# Swapping side chains on a nanobody against an antitoxin domain

The target was the antitoxin Xre/MbcA/ParS-like toxin-binding domain-containing protein from Croceicoccus pelagius.

Target sequence: MLSANVAIGIRQVTRNFLYSPAELTDRLDLHFNEATVLKLNKLKTRALLSSIVDDLRVIVGDRSVVNWIRASNPSFEGRSAIEVMLGDAHGVERVQRYVKAVAINPW

Starting nanobody, numbered sequentially along the chain: QVQLVESGGGLVQAGGSLRLSCAASGRNFSIVKMGWFRQAQGKEREFVATIFWNTGRTYYTNSVKGRFTISRDDATNTVYLQMNSLKPEDTAIYYCAAMVLDIDPDTGQKSIIDYWGQGTQVTVSS

Predicted structure:
């Protein structure tokens, strides 16, 4: 954690912010039913999804966020992150933890 | 499909230097991160270094910090490992790895896939 923490801490401290429900819908290209299931008006959900979006922008770039979230992922047993978020109890939290780990940990 | 082609291994005296290269090729893919692992005879494969493709952010295992440098050339989809101050304990097969967002050109199916190279031997003599 020392070396990774120092690099992350310097850059991460300055830019956490909360996307609106409309911004999350746009950046994740959510269908109406997906946006409804995710309950974007809940502050905790907005915070978790904002963290996911911000980390993914760093990892894959703005243009690939949508592709990443809908891609088959071995870490989700072949499901996509969007399927996990819509289908699992605490699925958004699970995806947030996974994306944070990819962004922070070496491998 | 993505292919990883490694080069640059060989025999070197302790204190010497080597530079490993690994080029990724294919269609319709985006590199998330690339890295190097190594496996000494009789031991498990261990993490050496990683570079995140978009930001250039790097990570190293403790035993190589200050001696090894990972870098990339975005134009050629190539990752490098500059290994300085080599020690006999660095002797291993070095494997390139890539985490890739892959898009099947026929179906449009999107997948996150780890690819591995075949490895290149690095031998550091006393």
């Amino acid at each position: 954690m020392l070396s990774a923490n120092v690099a992350i801490g310097i850059r991460q401290v300055t830019r956490n912010f909360l996307y609106s429900p409309a911004e999350l819908t746009d950046r994740l290209d959510l269908h109406f039913n997906e946006a409804t299931v995710l309950k974007l008006n809940k502050l905790k959900t907005r915070a978790l999804l904002s963290s996911i979006v911000d980390d993914l922008r760093v990892i894959v770039g703005d243009r690939s966020v949508v592709n990443w979230i809908r891609a088959s992922n071995p870490s989700f047993e072949g499901r996509s992150a969007i399927e996990v978020m819509l289908g699992d109890a605490h699925g958004v939290e699970r995806v947030q933890r996974y994306v944070k780990a990819v962004a922070i940990n070496p491998w | 499909q993505v292919q990883l082609v490694e080069s640059g291994g060989g025999l070197v005296q302790a204190g010497g230097s080597l530079r490993l290269s690994c080029a990724a090729s294919g269609r319709n893919f985006s590199i998330v991160k690339m890295g190097w692992f190594r496996q000494a005879q009789g031991k498990e494969r261990e993490f050496v270094a990683t570079i995140f493709w978009n930001t250039g952010r790097t990570y190293y295992t403790n035993s190589v910090k200050g001696r090894f440098t990972i870098s990339r050339d975005d134009a050629t989809n190539t990752v490098y490992l500059q290994m300085n101050s080599l020690k006999p304990e660095d002797t291993a097969i070095y494997y390139c790895a890539a985490m890739v967002l892959d898009i099947d050109p026929d179906t449009g199916q999107k997948s996150i896939i780890d690819y591995w190279g075949q490895g290149t031997q690095v031998t550091v003599s006393s």

All the structures and outcomes here came from computational prediction, and real binding may differ.

## Step 1: F to E at position 52, I to P at position 103

We began with two swaps in the nanobody. F52, in CDR2, lay against the target's V102, while I103, in CDR3, grazed the target's N67.

Their predicted effect on binding, judged against the starting design as our baseline, was a large reduction. No reliable pose emerged. A charge beside valine could have been costly, as could proline's constraint on the loop.

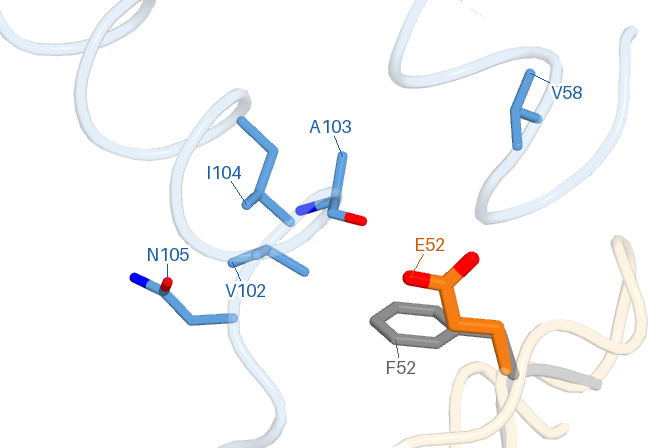
F to E at position 52, overlaid on the earlier pose near target V102, A103 and I104, with the old side chain gray, the new one orange and target residues blue. Each close-up shows one of several predicted models, with close polar atoms joined by dashes; a bond that most other predictions lack is treated as absent in the text.

## Step 2: R to I at position 57, I to V at position 112

In CDR2, R57 just reached the target's A103. In CDR3, I112 rested on the target's W68, A71 and N73 and shared a backbone hydrogen bond with its S72.

Predicted binding was severely impaired, and the variant could not be placed with confidence. Valine may have filled too little space, though losing the arginine could also have mattered.

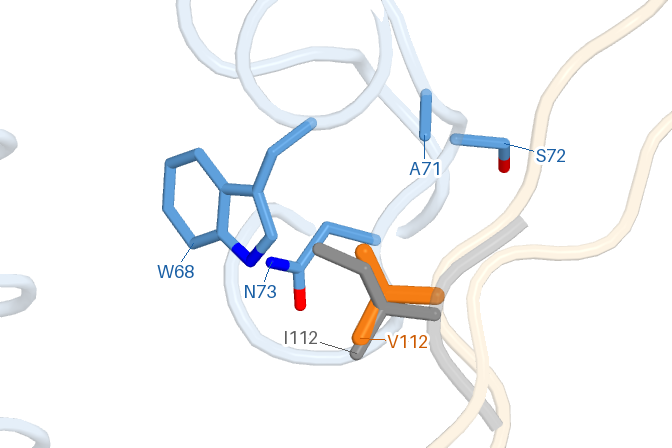
I to V at position 112, with target W68, A71, S72 and N73.

## Step 3: S to K at position 30, I to F at position 112

Again we had I112 on the target's W68, A71 and N73, paired this time with S30 in CDR1, which brushed the target's S64.

These swaps seemed to enhance predicted affinity, and both entered the baseline. K30 hydrogen-bonded to the backbone of the target's V60. F112 occupied a different spot, among the target's I59, V60, W68, Y98 and V102, a hydrophobic cluster that plausibly suited a large ring. The nanobody's K33 gained bonds to the target backbone at V102 and N105, and its F52 moved from V102 toward I104. With so much rearranged, neither swap could claim sole credit.

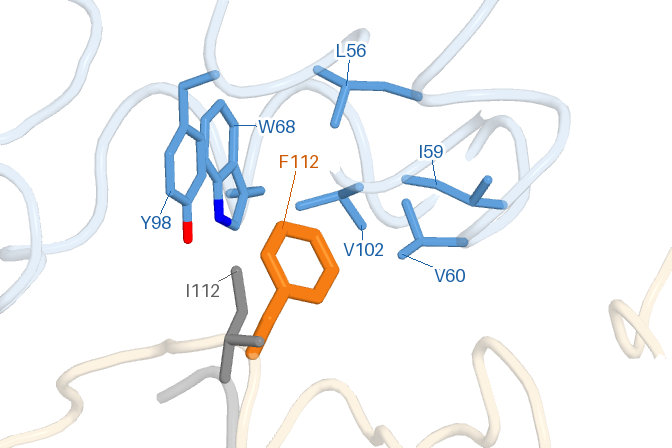
I to F at position 112, with the old binder overlaid on the new pose, among target I59, V60, W68, Y98 and V102.

## Step 4: T to N at position 50, Y to R at position 59

Here were two CDR2 residues sitting on the target's P106. T50 also hydrogen-bonded to that proline's backbone and touched the neighboring W107.

The computed effect on binding was a steep drop from the baseline, with no dependable pose. Both replacements were more polar, perhaps a poor match for proline and tryptophan rings.

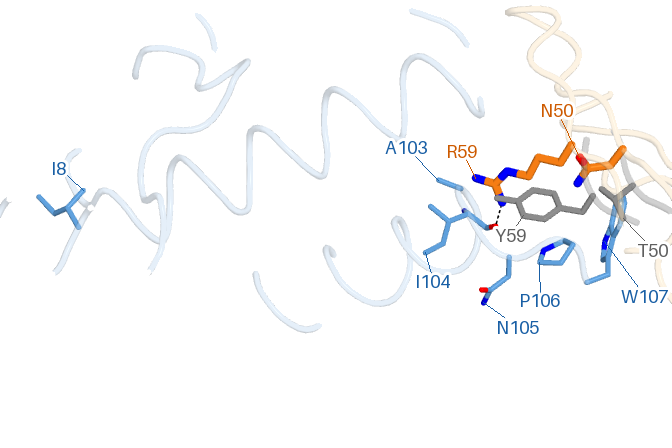
T to N at position 50 and Y to R at position 59, near target P106 and W107.

## Step 5: I to E at position 31, F to M at position 52

I31, in CDR1, skimmed the target's I59. F52 by now covered the target's A103, I104 and N105.

Modelled binding was impaired. E31 remained at the fringe, M52 turned to the target's I59, and the nanobody's T55 picked up the target's V58. Leaving the A103 stretch, or bringing a charge near I59, may have outweighed those gains.

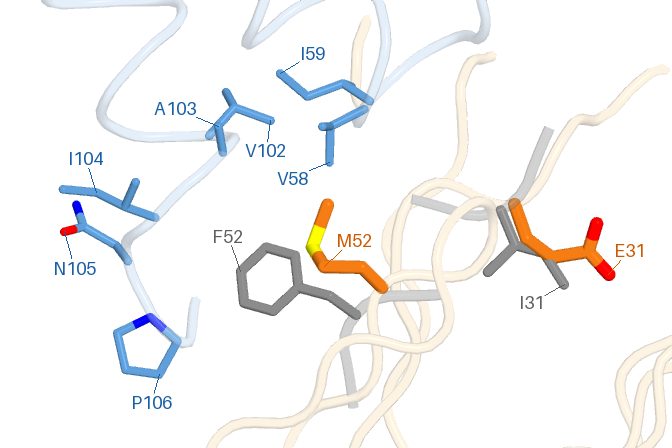
I to E at position 31 and F to M at position 52, near target I59, A103, I104 and N105.

## Step 6: A to S at position 97, A to G at position 98

Now look at the base of CDR3, where A97 nestled against the target's W107 and A98 only grazed it.

The pair seemed to diminish predicted affinity sharply. Neither S97 nor G98 made more than glancing contact with W107. Serine probably offered the ring a poorer surface, and glycine may have loosened the loop.

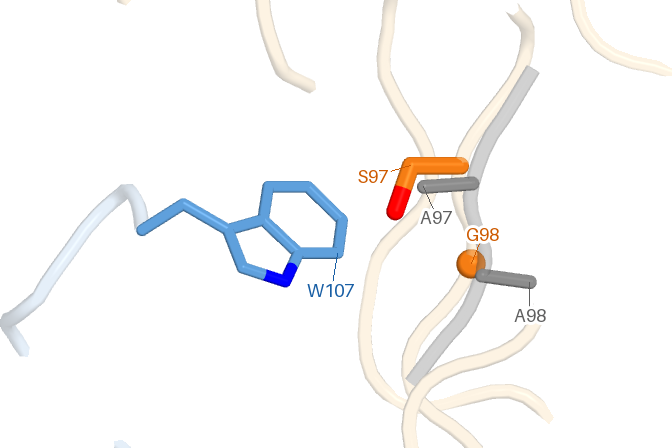
A to S at position 97 and A to G at position 98, beside target W107.

## Step 7: F to R at position 52, M to F at position 99

F52 lay along the target's A103 to N105, and M99, in CDR3, touched the target's V102 and W107.

The expected effect on binding was a large reduction. Yet R52 hydrogen-bonded to the target backbone at V102, A103 and N105, and F99 kept methionine's partners. Meanwhile the nanobody's K33 lost its bond to V102, and its D114 came away from W107. Arginine may have competed with K33, so counting new hydrogen bonds would have misled us.

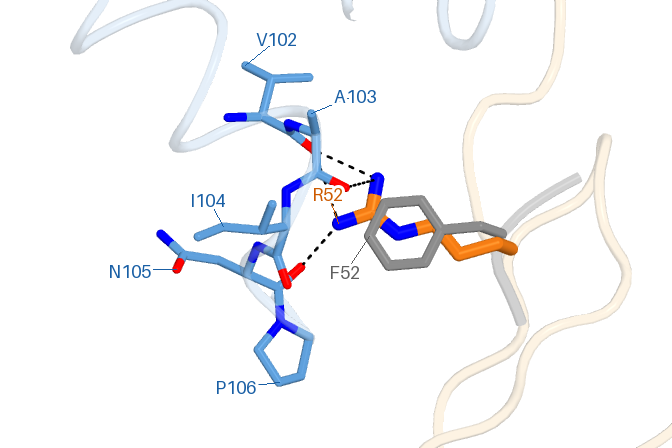
F to R at position 52, alongside target V102, A103 and N105.

## Step 8: F to L at position 112, D to T at position 114

F112 filled the cluster around the target's W68 and Y98. Farther along CDR3, D114 both touched and hydrogen-bonded to the target's W107.

Predicted binding was greatly impaired, and no trustworthy pose was found. Leucine lacked the ring's broad face and threonine lacked the carboxylate, so two anchors may have weakened together.

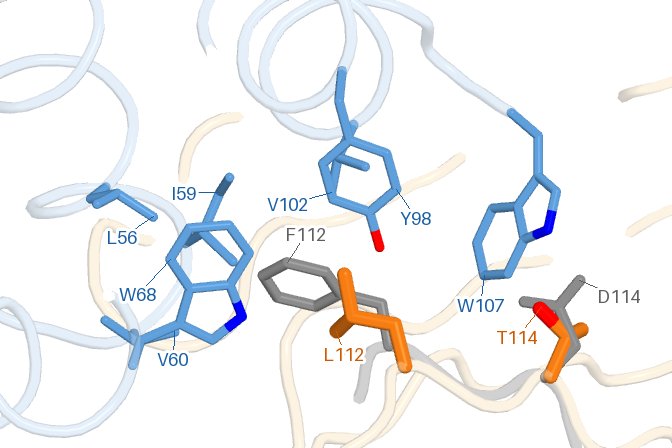
F to L at position 112 and D to T at position 114, with target V60, W68, Y98 and W107.

## Step 9: Y to Q at position 59, K to V at position 110

Y59 leaned on the target's P106. K110, in CDR3, ran across the target's N67, W68 and A71 and shared a backbone hydrogen bond with its S72.

These swaps seemed to enhance predicted affinity greatly, and both were carried forward. Q59 stayed on P106. V110 kept the backbone bond and settled against W68, A71 and N73, while the nanobody's R57 gained a bond to the backbone of the target's I104. A compact, uncharged valine plausibly fitted better than lysine, although its contribution was never isolated.

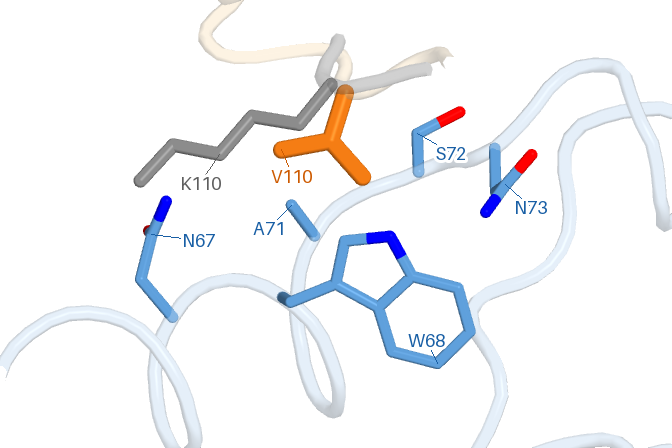
K to V at position 110, with target N67, W68, A71, S72 and N73.

## Step 10: G to V at position 35, R to K at position 57

G35, in CDR1, was just within reach of the target's W107. R57 hydrogen-bonded to the target backbone at A103 and I104.

Against the new baseline, the computed effect on binding was a reduction. V35 pressed on W107, but K57 found no lasting partner. The nanobody also lost hydrogen bonds from K30 and D114, and T50's contact with W107. Valine may have crowded the tryptophan, and lysine apparently could not reproduce arginine's bonding.

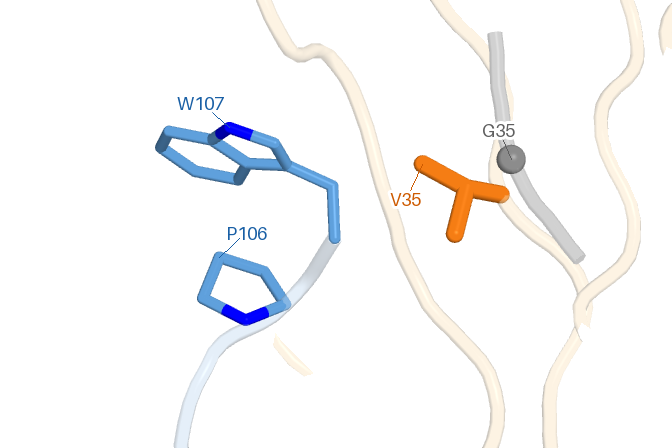
G to V at position 35, near target P106 and W107.

## Step 11: T to I at position 50, N to D at position 54

T50 touched the target's P106 and W107 and bonded to the proline's backbone. N54, also in CDR2, bonded to the backbone of the target's V58.

Modelled binding was heavily impaired. I50 kept the packing, but both hydrogen bonds disappeared, as did the one from the nanobody's K30. Neither isoleucine nor a charged aspartate side chain could donate to a backbone carbonyl, a likely explanation.

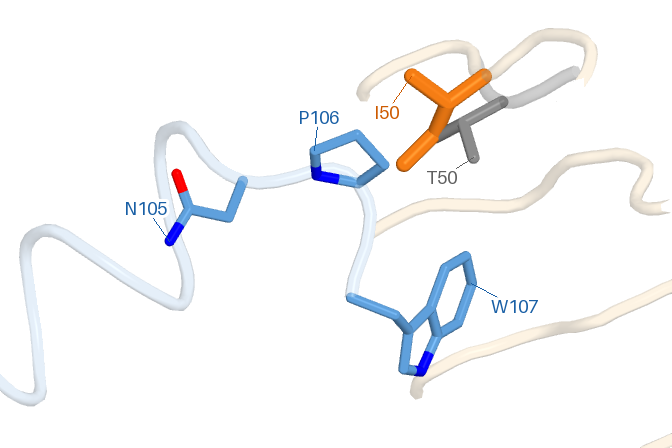
T to I at position 50, beside target N105, P106 and W107.

## Step 12: F to S at position 52, N to D at position 54

This step changed F52, on the target's A103 to N105, together with N54, bonded to the target's V58.

The combination seemed to diminish predicted affinity markedly. S52 held no consistent contact, D54 hardly met V58, and the pose moved. Losing a hydrophobic side chain and a hydrogen bond together probably unsettled CDR2.

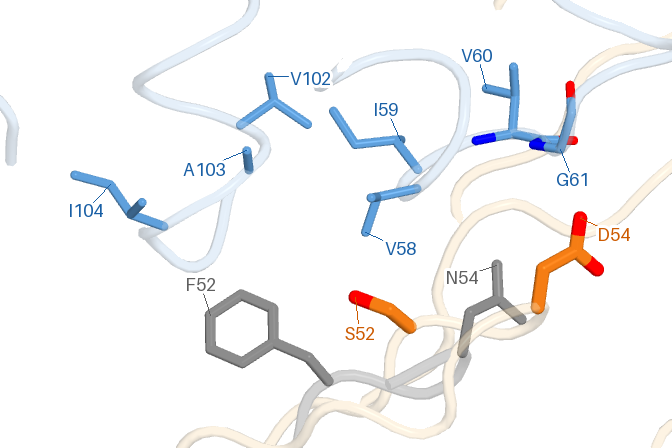
F to S at position 52 and N to D at position 54, near target V58, A103 and I104.

## Step 13: Q to N at position 109, V to S at position 110

In CDR3, Q109 hydrogen-bonded to the target's S72 and touched its P74. V110 sat on the target's W68, A71 and N73, with a backbone bond to S72.

The predicted effect on binding was a reduction. N109 touched A71 instead, S110 made only faint contacts, and both bonds to S72 were gone. The smaller side chains likely fell short of this surface.

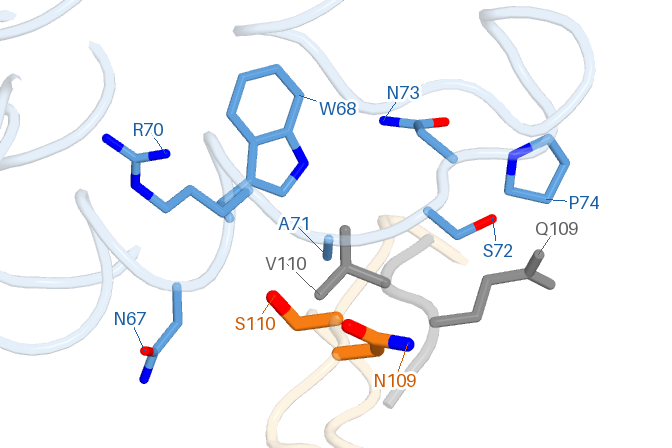
Q to N at position 109 and V to S at position 110, with target W68, A71, S72 and P74.

## Step 14: F to I at position 52, T to V at position 55

Back in CDR2, F52 covered the target's A103 to N105, and T55 brushed the target's V58.

Predicted binding was improved, and both swaps joined the baseline. V55 now packed against V58, while I52 only skimmed V58 and A103, and the nanobody's R57 lost its bond to the target's I104. Replacing a hydroxyl with a methyl beside V58 may have helped, but the contacts did not fully explain the gain.

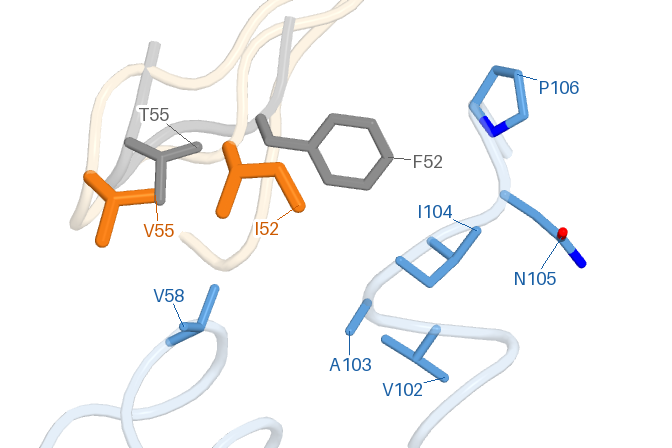
F to I at position 52 and T to V at position 55, near target V58, A103 and I104.

## Step 15: Q to N at position 109, D to F at position 114

Each of these residues combined packing with a hydrogen bond, Q109 to the target's S72 and D114 to its W107.

The swaps seemed to diminish computed affinity substantially. N109 still touched the target's S72 and P74, and F114 lay against W107, but neither bond survived. Packing alone was apparently no substitute.

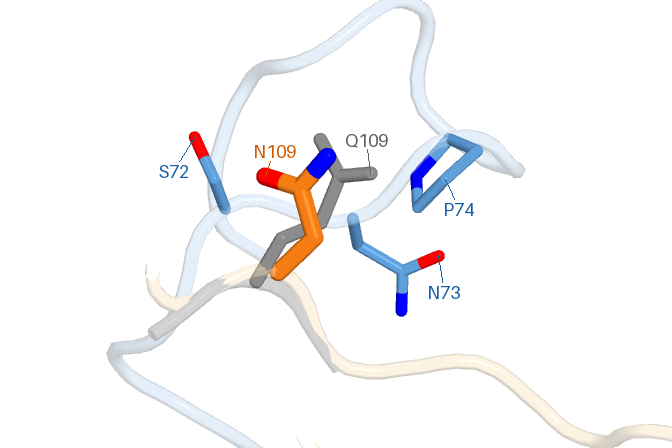
Q to N at position 109, beside target S72, N73 and P74.

## Step 16: I to L at position 31, G to D at position 35

Both CDR1 residues made only marginal contact, I31 with the target's I59 and G35 with its W107.

The modelled effect on binding was a large reduction. L31 had no stable partner, and D35 grazed the target's N105. The nanobody's K33 lost its hold on N105 and W107, and its F47 slid from P106 to W107. Aspartate may have disturbed this tight site.

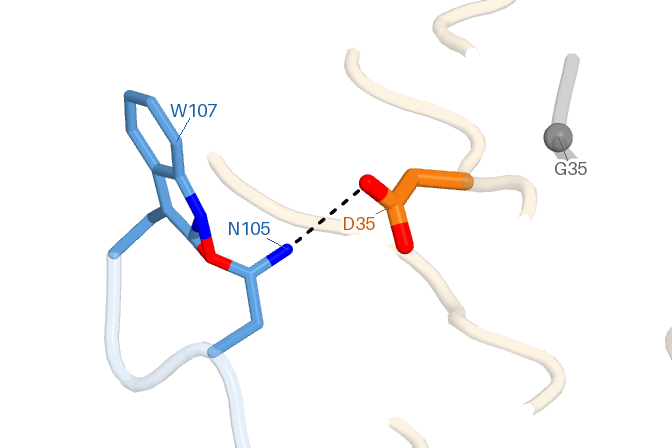
G to D at position 35, near target N105 and W107.

## Step 17: G to D at position 35, A to T at position 98

G35 and A98 each lightly touched the target's W107.

Predicted binding was strongly impaired. D35 pushed against W107, and T98 made no persistent contact. Again K33 lost its bond to the target's N105, while the nanobody's M99 left W107 and its Q59 left P106. Two poor results with aspartate suggested that a charge was unwelcome here, though it was never tried alone.

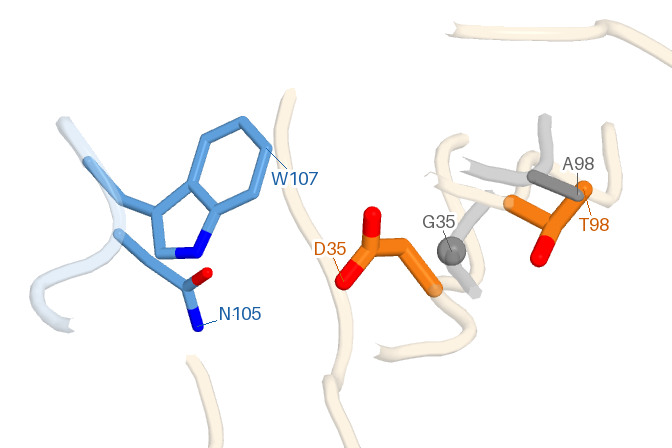
G to D at position 35 and A to T at position 98, near target N105 and W107.

## What the predictions favored

The best design came from step 14 and carried K30, I52, V55, Q59, V110 and F112. It had a confidently modelled interface and was predicted to bind far better than the start.

Final sequence: QVQLVESGGGLVQAGGSLRLSCAASGRNFKIVKMGWFRQAQGKEREFVATIIWNVGRTQYTNSVKGRFTISRDDATNTVYLQMNSLKPEDTAIYYCAAMVLDIDPDTGQVSFIDYWGQGTQVTVSS

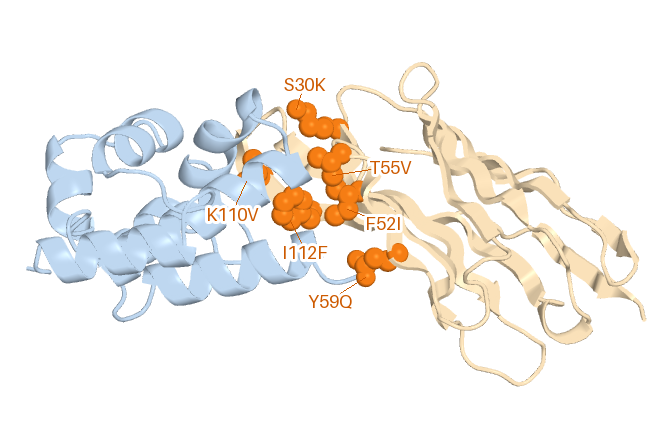
The whole final complex, with the target pale blue, the nanobody pale orange and side chains that differ from the start as orange spheres.

So what did this target want? With every swap paired, these lessons remained inferences. Around the target's P106 and W107, the predictions favored packing from the nanobody's K33, F37, F47, A97 and M99, with hydrogen bonds from T50 and D114. They favored an aromatic ring at position 112 for the cluster around the target's W68 and Y98, valine at 110 against W68 and A71, and glutamine at 109 to reach S72.

They also favored donors for the target's exposed backbone, supplied by the nanobody's K30, K33, N54 and Q59, along with keeping arginine at 57. Branched hydrophobic residues did well together at 52 and 55, beside the target's V58.

The changes to avoid, by these predictions, were adding a side chain at position 35, putting charged or small polar residues at 52, shrinking 112, and giving up the hydrogen bonds at 50, 54, 109 or 114.